Side chains at the interface of a minibinder and a phloem filament protein

A phenylalanine, set just before a proline in a surface loop, marked the site studied here. It belonged to the target, a phloem filament protein from Benincaseae, or possibly one domain of it. Nearby lay a helix, strands bearing tyrosines, and several polar loops. The binder was a helical minibinder of 92 residues. All structures and effects on binding were estimates from computation, presumably reasonable but never measured.

The target sequence was: MSSLPSICSKRWIKFPNVLIPCLQAIAEHGIEEFKKKHEVSLIYKNVVEGWYKELDDHGNTIRYRLHIQAYDCIRRLLKFEAVLLQQHAQNNEKSTITLESFEQIISYL

The starting binder was: NNGKIPTPAERDENLDIMAAIVFFIKMIKIWGRSKKAKNPKNAKEYKKIKKGLDKLDKRIRRLMKTGILSKKTKKQLIKELKKLAKMVKALN

Co-folded model of the target and the binder:
């Protein structure tokens, strides 16, 4: 008997507060990965908005969508959307965080 | 509790807020376990923090059964969550 593929997709849930230090740490990790990959100078400022999505029923795989403010090398305040994937090891003592995308959000005038 | 009964839309919003706080508790636990793994001297202090996180988790899961979340209670939960997260941040 063939089984249909399991469609397990949790909806995006918005964080009620983005100033919690653990979320700040994830955002800083995303900026540091982007800086290394593209050899650019960015100075992290803040997370202004964020969402998470649990990709499995056990909470081992989480995707984050974070709106992050950072300064560039000439002190312009820029805004970015970082999408990050967090994967937890079997014992939950280790996790990996991978930057999946990092794109500037351009505000219209 | 003698709080007002939320509308269905308010209940759904309350449940989302509480689910996100429960998710934050999980994040903080994982963050603290990582710091314990990097520096085993953190184990005793992390154990105290984890007890606080577990107590907060139990309170929130009990509230989720009712769907009631006053503005005052929401602020208290977030304040306690921030305190526990800062304690994990302060671990060596």
């Amino acid at each position: 008997m063939s089984s249909l593929p399991s469609i397990c997709s949790k909806r995006w849930i918005k964080f009620p507060n983005v100033l919690i230090p653990c979320l700040q740490a994830i955002a800083e990790h995303g900026i540091e990965e982007f800086k290394k990959k593209h050899e650019v100078s960015l100075i992290y400022k803040n997370v202004v908005e964020g969402w998470y999505k649990e990709l499995d029923d056990h909470g081992n795989t989480i995707r984050y969508r974070l709106h992050i403010q950072a300064y560039d090398c000439i002190r312009r305040l820029l805004k970015f959307e970082a999408v990050l994937l967090q994967q937890h090891a079997q014992n939950n003592e280790k996790s990996t965080i991978t930057l999946e995308s990092f794109e500037q959000i351009i505000s219209y005038l | 509790n003698n709080g007002k009964i939320p509308t269905p839309a308010e209940r759904d919003e309350n449940l989302d807020i509480m689910a996100a706080i429960v998710f934050f508790i999980k994040m903080i636990k994982i963050w603290g376990r990582s710091k314990k793994a990097k520096n085993p001297k953190n184990a005793k202090e992390y154990k105290k923090i984890k007890k606080g996180l577990d107590k907060l988790d139990k309170r929130i899961r009990r509230l989720m059964k009712t769907g009631i979340l006053s503005k005052k209670t929401k602020k208290q939960l977030i304040k306690e969550l921030k305190k526990l997260a800062k304690m994990v941040k302060a671990l060596n």

In the starting model, the binder's first helix lay across the site, while its third helix met target Asn17, Ile20 and Pro21. Each mutant was made from the best design so far, called the working design, and compared with it.

For F23V, the takeaway was that predicted binding deteriorated. Binder Phe23, on the first helix, had rested against target Phe15, Tyr52, Glu54, Ile62 and Tyr64. Valine no longer reached Ile62 or Tyr64, which suggested that it left this largely hydrophobic pocket partly empty. Phenylalanine stayed.

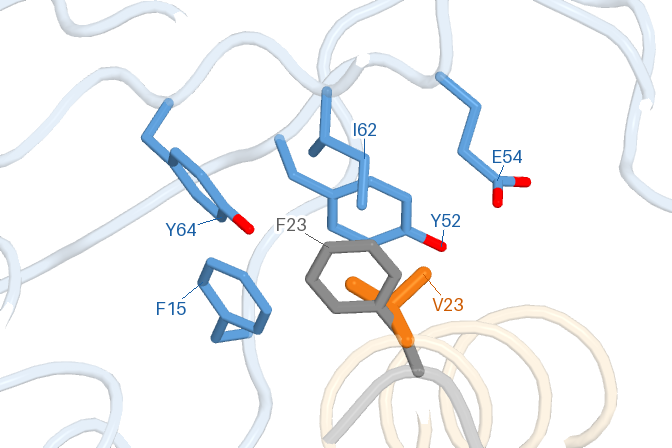
F23V is shown with target Phe15, Tyr52, Glu54, Ile62 and Tyr64, the old side chain in gray, the new in orange and the target residues in blue. These views use one predicted model apiece and draw its polar contacts as dashes; the description keeps to bonds found in a majority of the models.

After K26T, the binder showed a large loss in predicted affinity. Binder Lys26, a turn further along, had donated a hydrogen bond to the backbone of target Gly59. The mutant could not be placed reliably, so its contacts were unknown, but threonine probably lacked the reach or charge needed here. Lysine was retained.

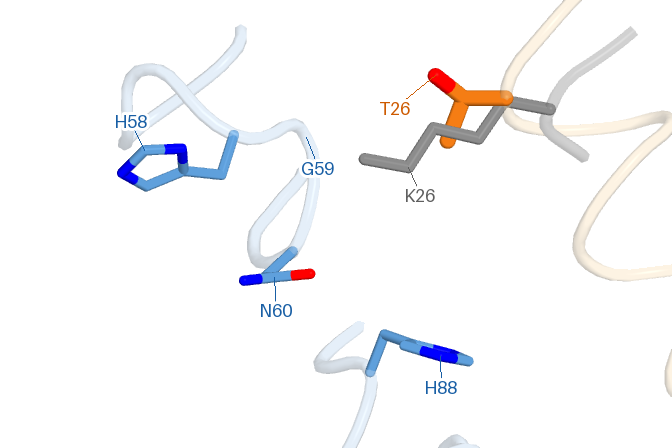
K26T is shown with target His58, Gly59, Asn60 and His88.

Against the target, the I30R form was predicted to perform far better than the working design. Binder Ile30 had simply leaned on target His88. Arginine kept that contact, lay against target Asn92, and hydrogen bonded to Asn60, Asn92 and the Gly59 backbone. Its long arm and multiple donors appeared well suited to these polar loops. Elsewhere on the first helix, Arg33 and Ser34 gained hydrogen bonds to the backbones of target Asn91 and Glu93, respectively, and the backbone of binder Ala19 bonded to target Tyr52. This mutant became the working design.

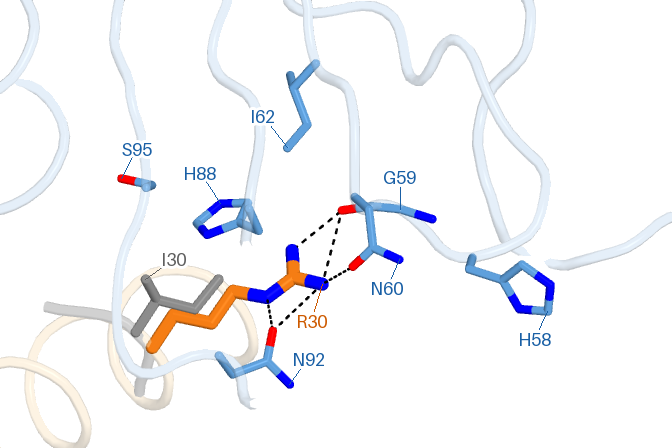
I30R is shown with target Gly59, Asn60, His88 and Asn92.

For A85W, the computed call was greatly weakened binding. Binder Ala85, on the third helix, had sat against target Pro21. No trustworthy bound structure emerged with tryptophan, perhaps because a gap that suited a methyl group could not admit an indole ring. The mutation was dropped.

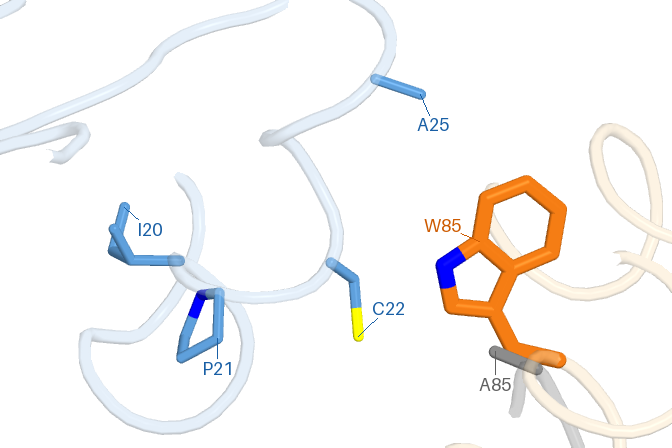
A85W is shown with target Ile20, Pro21, Cys22 and Ala25.

Mutant I28W had much lower predicted affinity than the working design. Binder Ile28, on the first helix, had only grazed target Cys22, whereas tryptophan settled against target Ile20. Meanwhile, binder Ile17 lost target Pro16, binder Met27 lost target Tyr64, and binder Arg30 lost its hydrogen bond to target Asn92. Accommodating the ring seemed to disturb the fit along the helix, and isoleucine remained.

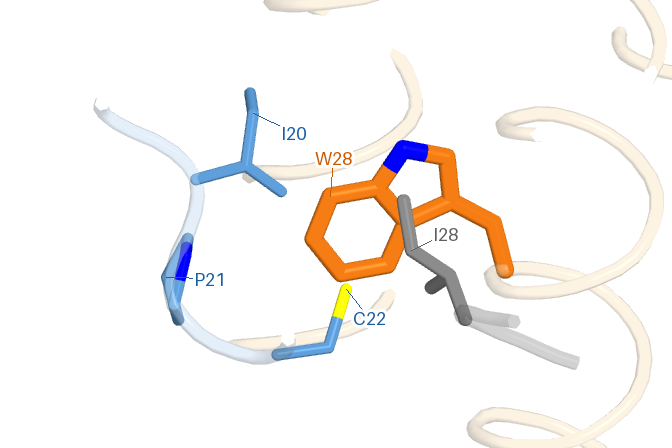
I28W is shown with target Ile20, Pro21 and Cys22.

The R30K mutant, set against the working design, was modelled as a weaker binder. Lysine still touched target His88 and hydrogen bonded to it and to the Gly59 backbone, but the links to Asn60 and Asn92 disappeared. Binder Arg33 also let go of target Asn91. Positive charge alone was apparently insufficient, since an amine cannot spread its hydrogen bonds as widely as a guanidinium group. Arginine stayed.

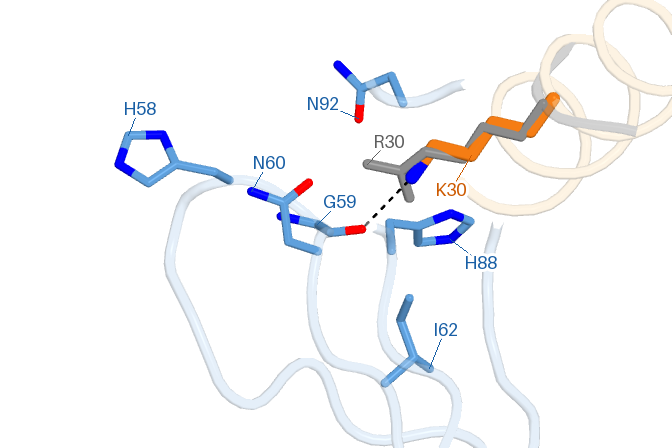
R30K is shown with target Gly59, Asn60, His88 and Asn92.

The verdict on R30Y was that predicted binding declined. Tyrosine lay against target His88 but made none of arginine's hydrogen bonds, and binder Arg33 and Ser34 lost theirs to the target backbone. A new contact between binder Met27 and target Leu23 did not compensate. As with isoleucine, packing seemed a poor substitute for bridging the loops, and Arg30 was kept.

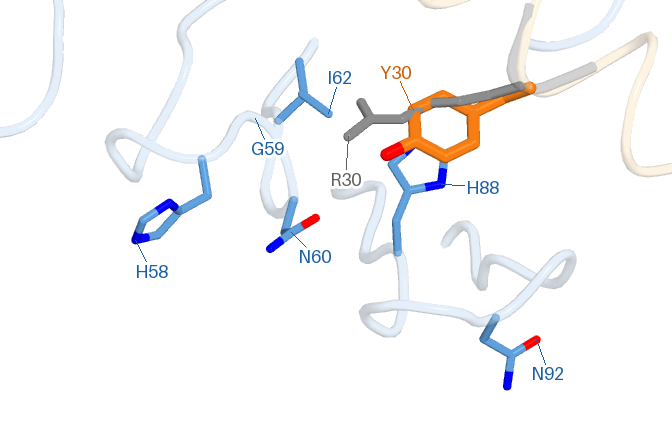
R30Y is shown with target Gly59, Asn60, His88 and Asn92.

After F23Y, computed affinity fell far below that of the working design. Tyrosine preserved the pocket contacts of binder Phe23 and added a hydrogen bond to target Tyr64, while binder Arg33 lost its bond to target Asn91. These contacts did not explain so large a fall. Burying a hydroxyl may have cost more in crowding or lost hydration than the new bond repaid. The mutant was set aside.

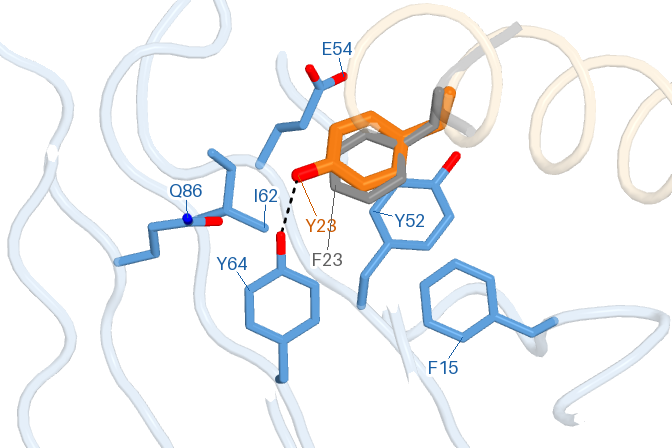
F23Y is shown with target Phe15, Tyr52, Glu54, Ile62, Tyr64 and Gln86.

The I78T form was expected to perform far worse against the target. Binder Ile78, on the third helix, had rested on target Asn17. The smaller, more polar threonine gave no dependable complex. It might have weakened that contact or the binder's own helical packing, and it was not carried forward.

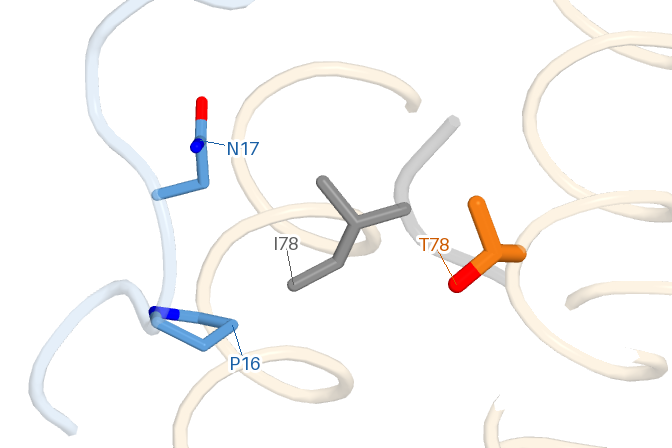
I78T, laid onto the earlier design's pose, is shown with target Pro16 and Asn17.

For D16W, the prediction was sharply weakened binding. Binder Asp16, early in the first helix, had formed a salt bridge with target Arg11. Tryptophan instead spread over target Cys8, Arg11 and Ile13. Binder Lys82 gained contact with target Leu19, but binder Ala19 lost its backbone bond to target Tyr52. The added surface apparently could not replace the charge pair, and aspartate remained.

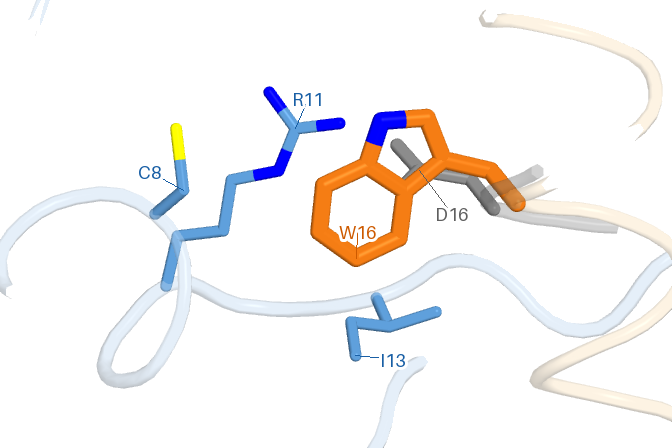
D16W is shown with target Cys8, Arg11 and Ile13.

Mutant K26R had a predicted affinity similar to that of the working design. In that design, binder Lys26 now formed a salt bridge with target Glu54, and arginine did the same. Taken with the threonine mutant, this suggested that either long, basic side chain could serve. With no clear gain, lysine stayed.

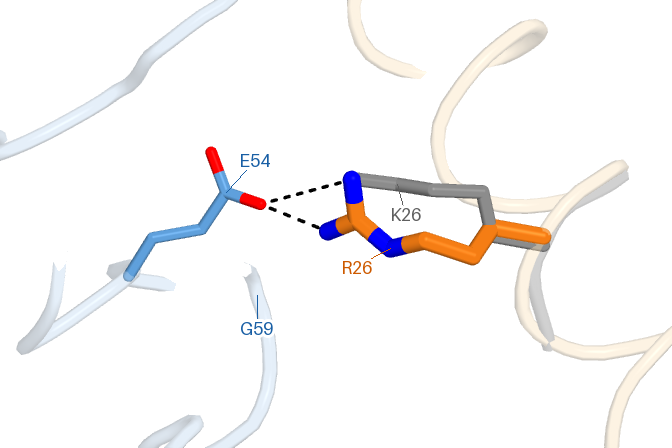
K26R is shown with target Glu54 and Gly59.

Set against the working design, F23K was a far weaker binder in the model. Binder Phe23 had filled the pocket around target Phe15, Tyr52 and Tyr64, but with lysine the binding arrangement was uncertain. Even with target Glu54 nearby, putting a charge among these rings was probably costly. The mutation was rejected.

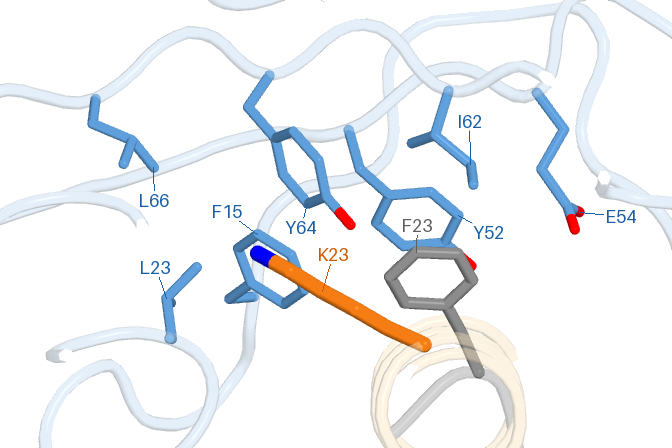
F23K, laid onto the earlier design's pose, is shown with target Phe15, Tyr52, Glu54, Ile62 and Tyr64.

For F24M, the takeaway was that predicted binding improved. Binder Phe24, on the first helix, had touched target Phe15, Ile20 and Leu23. Methionine kept Phe15 and Ile20 and reached Pro16 and Asn17, while binder Met27 picked up target Phe15 and Leu23. The flexible chain may have followed the loop more closely than a rigid ring could. The gain came even though binder Leu81 and Lys82 left target Ile20, and binder Ala85 left target Pro21. This mutant, which also carried I30R, became the working design.

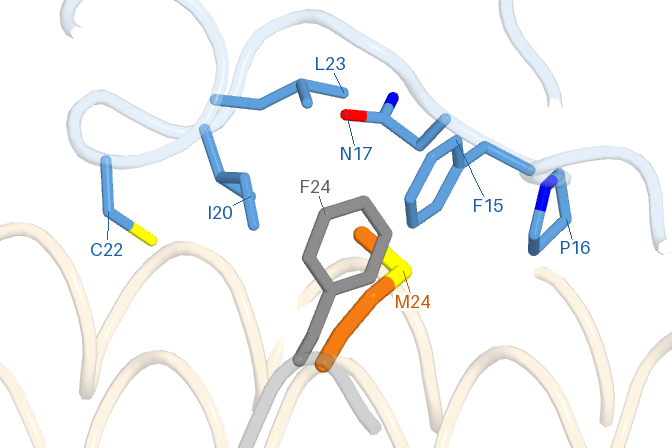
F24M is shown with target Phe15, Pro16, Asn17, Ile20 and Leu23.

After I21L, the binder showed parity in predicted affinity with the working design. Binder Ile21, on the first helix, had rested against target Pro16, and leucine did likewise. The proline ring seemed to accept either branching pattern, and isoleucine was left in place.

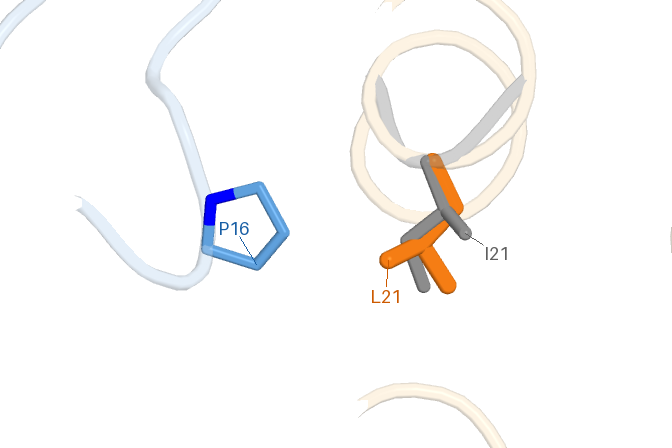
I21L is shown with target Pro16.

Against the target, the F23R form was computed to perform far worse. The aromatic packing of binder Phe23 gave way to a complex too uncertain to interpret. Arginine had suited the polar loops, but here, like lysine, it presumably brought charge into a pocket that favored a nonpolar ring. Phe23 was retained.

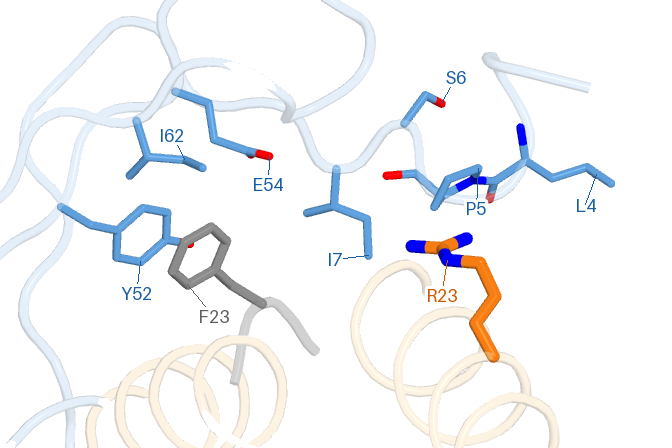
F23R, laid onto the earlier design's pose, is shown with target Tyr52, Glu54, Ile62 and Leu4 through Ile7.

For A37K, the computed call was essentially unchanged binding. Binder Ala37, late in the first helix, had touched target Glu93, and lysine added a salt bridge to it. Binder Ile78 also gained target Pro16, but binder Ala19, Met24 and Met27 lost their respective links to target Tyr52, Asn17 and Phe15. The changes may have cancelled, or a charge pair at the wet rim may have been worth little. Alanine stayed.

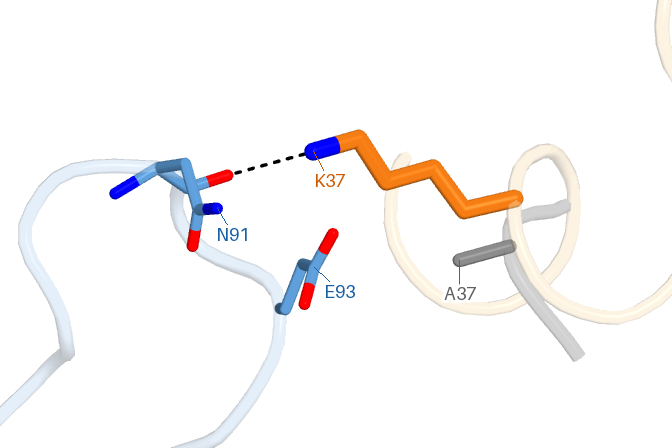
A37K is shown with target Asn91 and Glu93.

Mutant A20L had far lower predicted affinity than the working design. Binder Ala20 had sat where the first helix passed target Pro16. Leucine yielded no convincing placement, plausibly because its bulk held the helix away from the loop. It was not adopted.

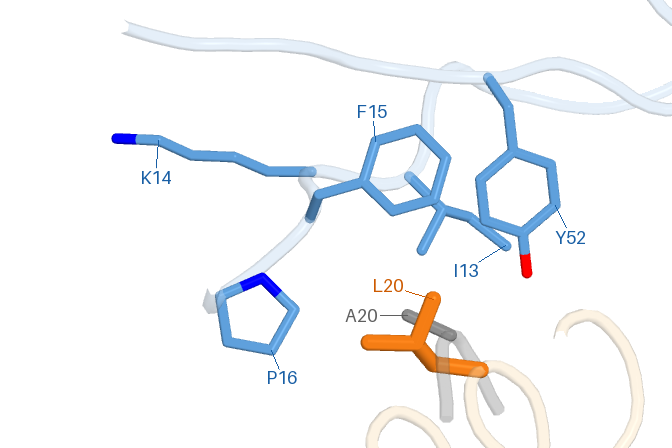
A20L is shown with target Ile13, Lys14, Phe15, Pro16 and Tyr52.

The A20R mutant, compared with the working design, was modelled as a much weaker binder. With arginine replacing the methyl group beside target Pro16, the binder again could not be positioned with confidence. That nonpolar and charged replacements fared alike pointed to size as the likely problem. Ala20 remained.

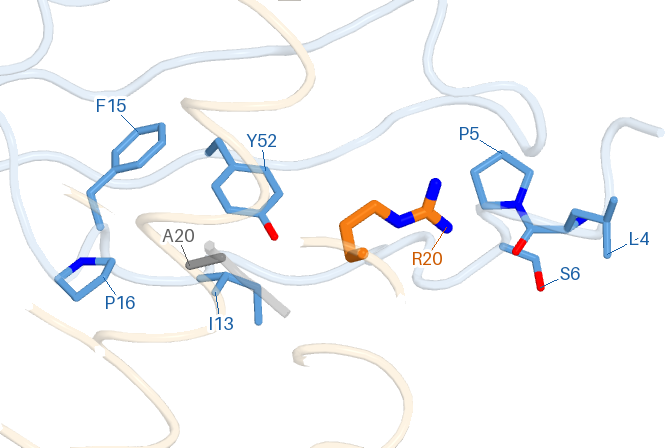
A20R, laid onto the earlier design's pose, is shown with target Ile13, Phe15, Pro16 and Tyr52.

The best design overall was F24M+I30R. Its interface was modelled with confidence, and it was predicted to bind far better than the starting binder.

Its sequence was: NNGKIPTPAERDENLDIMAAIVFMIKMIKRWGRSKKAKNPKNAKEYKKIKKGLDKLDKRIRRLMKTGILSKKTKKQLIKELKKLAKMVKALN

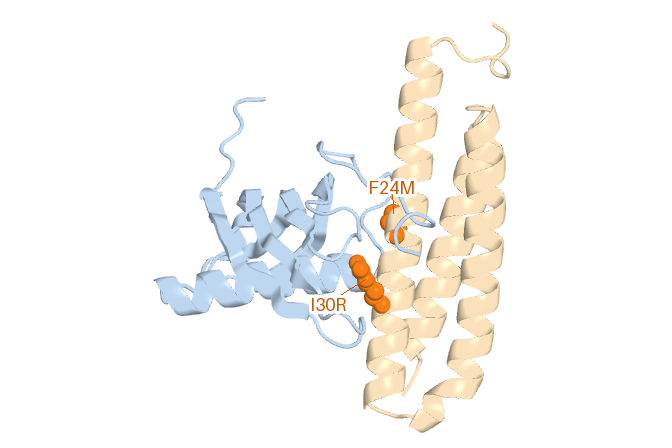
The whole final complex is shown with the target in pale blue, the binder in pale orange and the side chains that differ from the start as orange spheres.

Taken together, the predictions favored a binder whose first helix offered a fitted nonpolar center between polar anchors. In the center, they favored phenylalanine at position 23 for the pocket around target Tyr52 and Tyr64, flexible methionine at 24 along the target's Phe15 loop, and small alanine at 20 against target Pro16. On the flanks, they favored aspartate at 16 for target Arg11, lysine or arginine at 26 for target Glu54, and arginine at 30 to bridge the loops bearing target Asn60 and Asn92. On the third helix, isoleucine was preferred to threonine at 78, while leucine at 21 and lysine at 37 on the first helix made little difference. The changes to avoid, according to the predictions, were added bulk at binder positions 20, 28 and 85, a smaller, hydroxylated or charged side chain at 23, and replacements that gave up the polar links at 16, 26 or 30.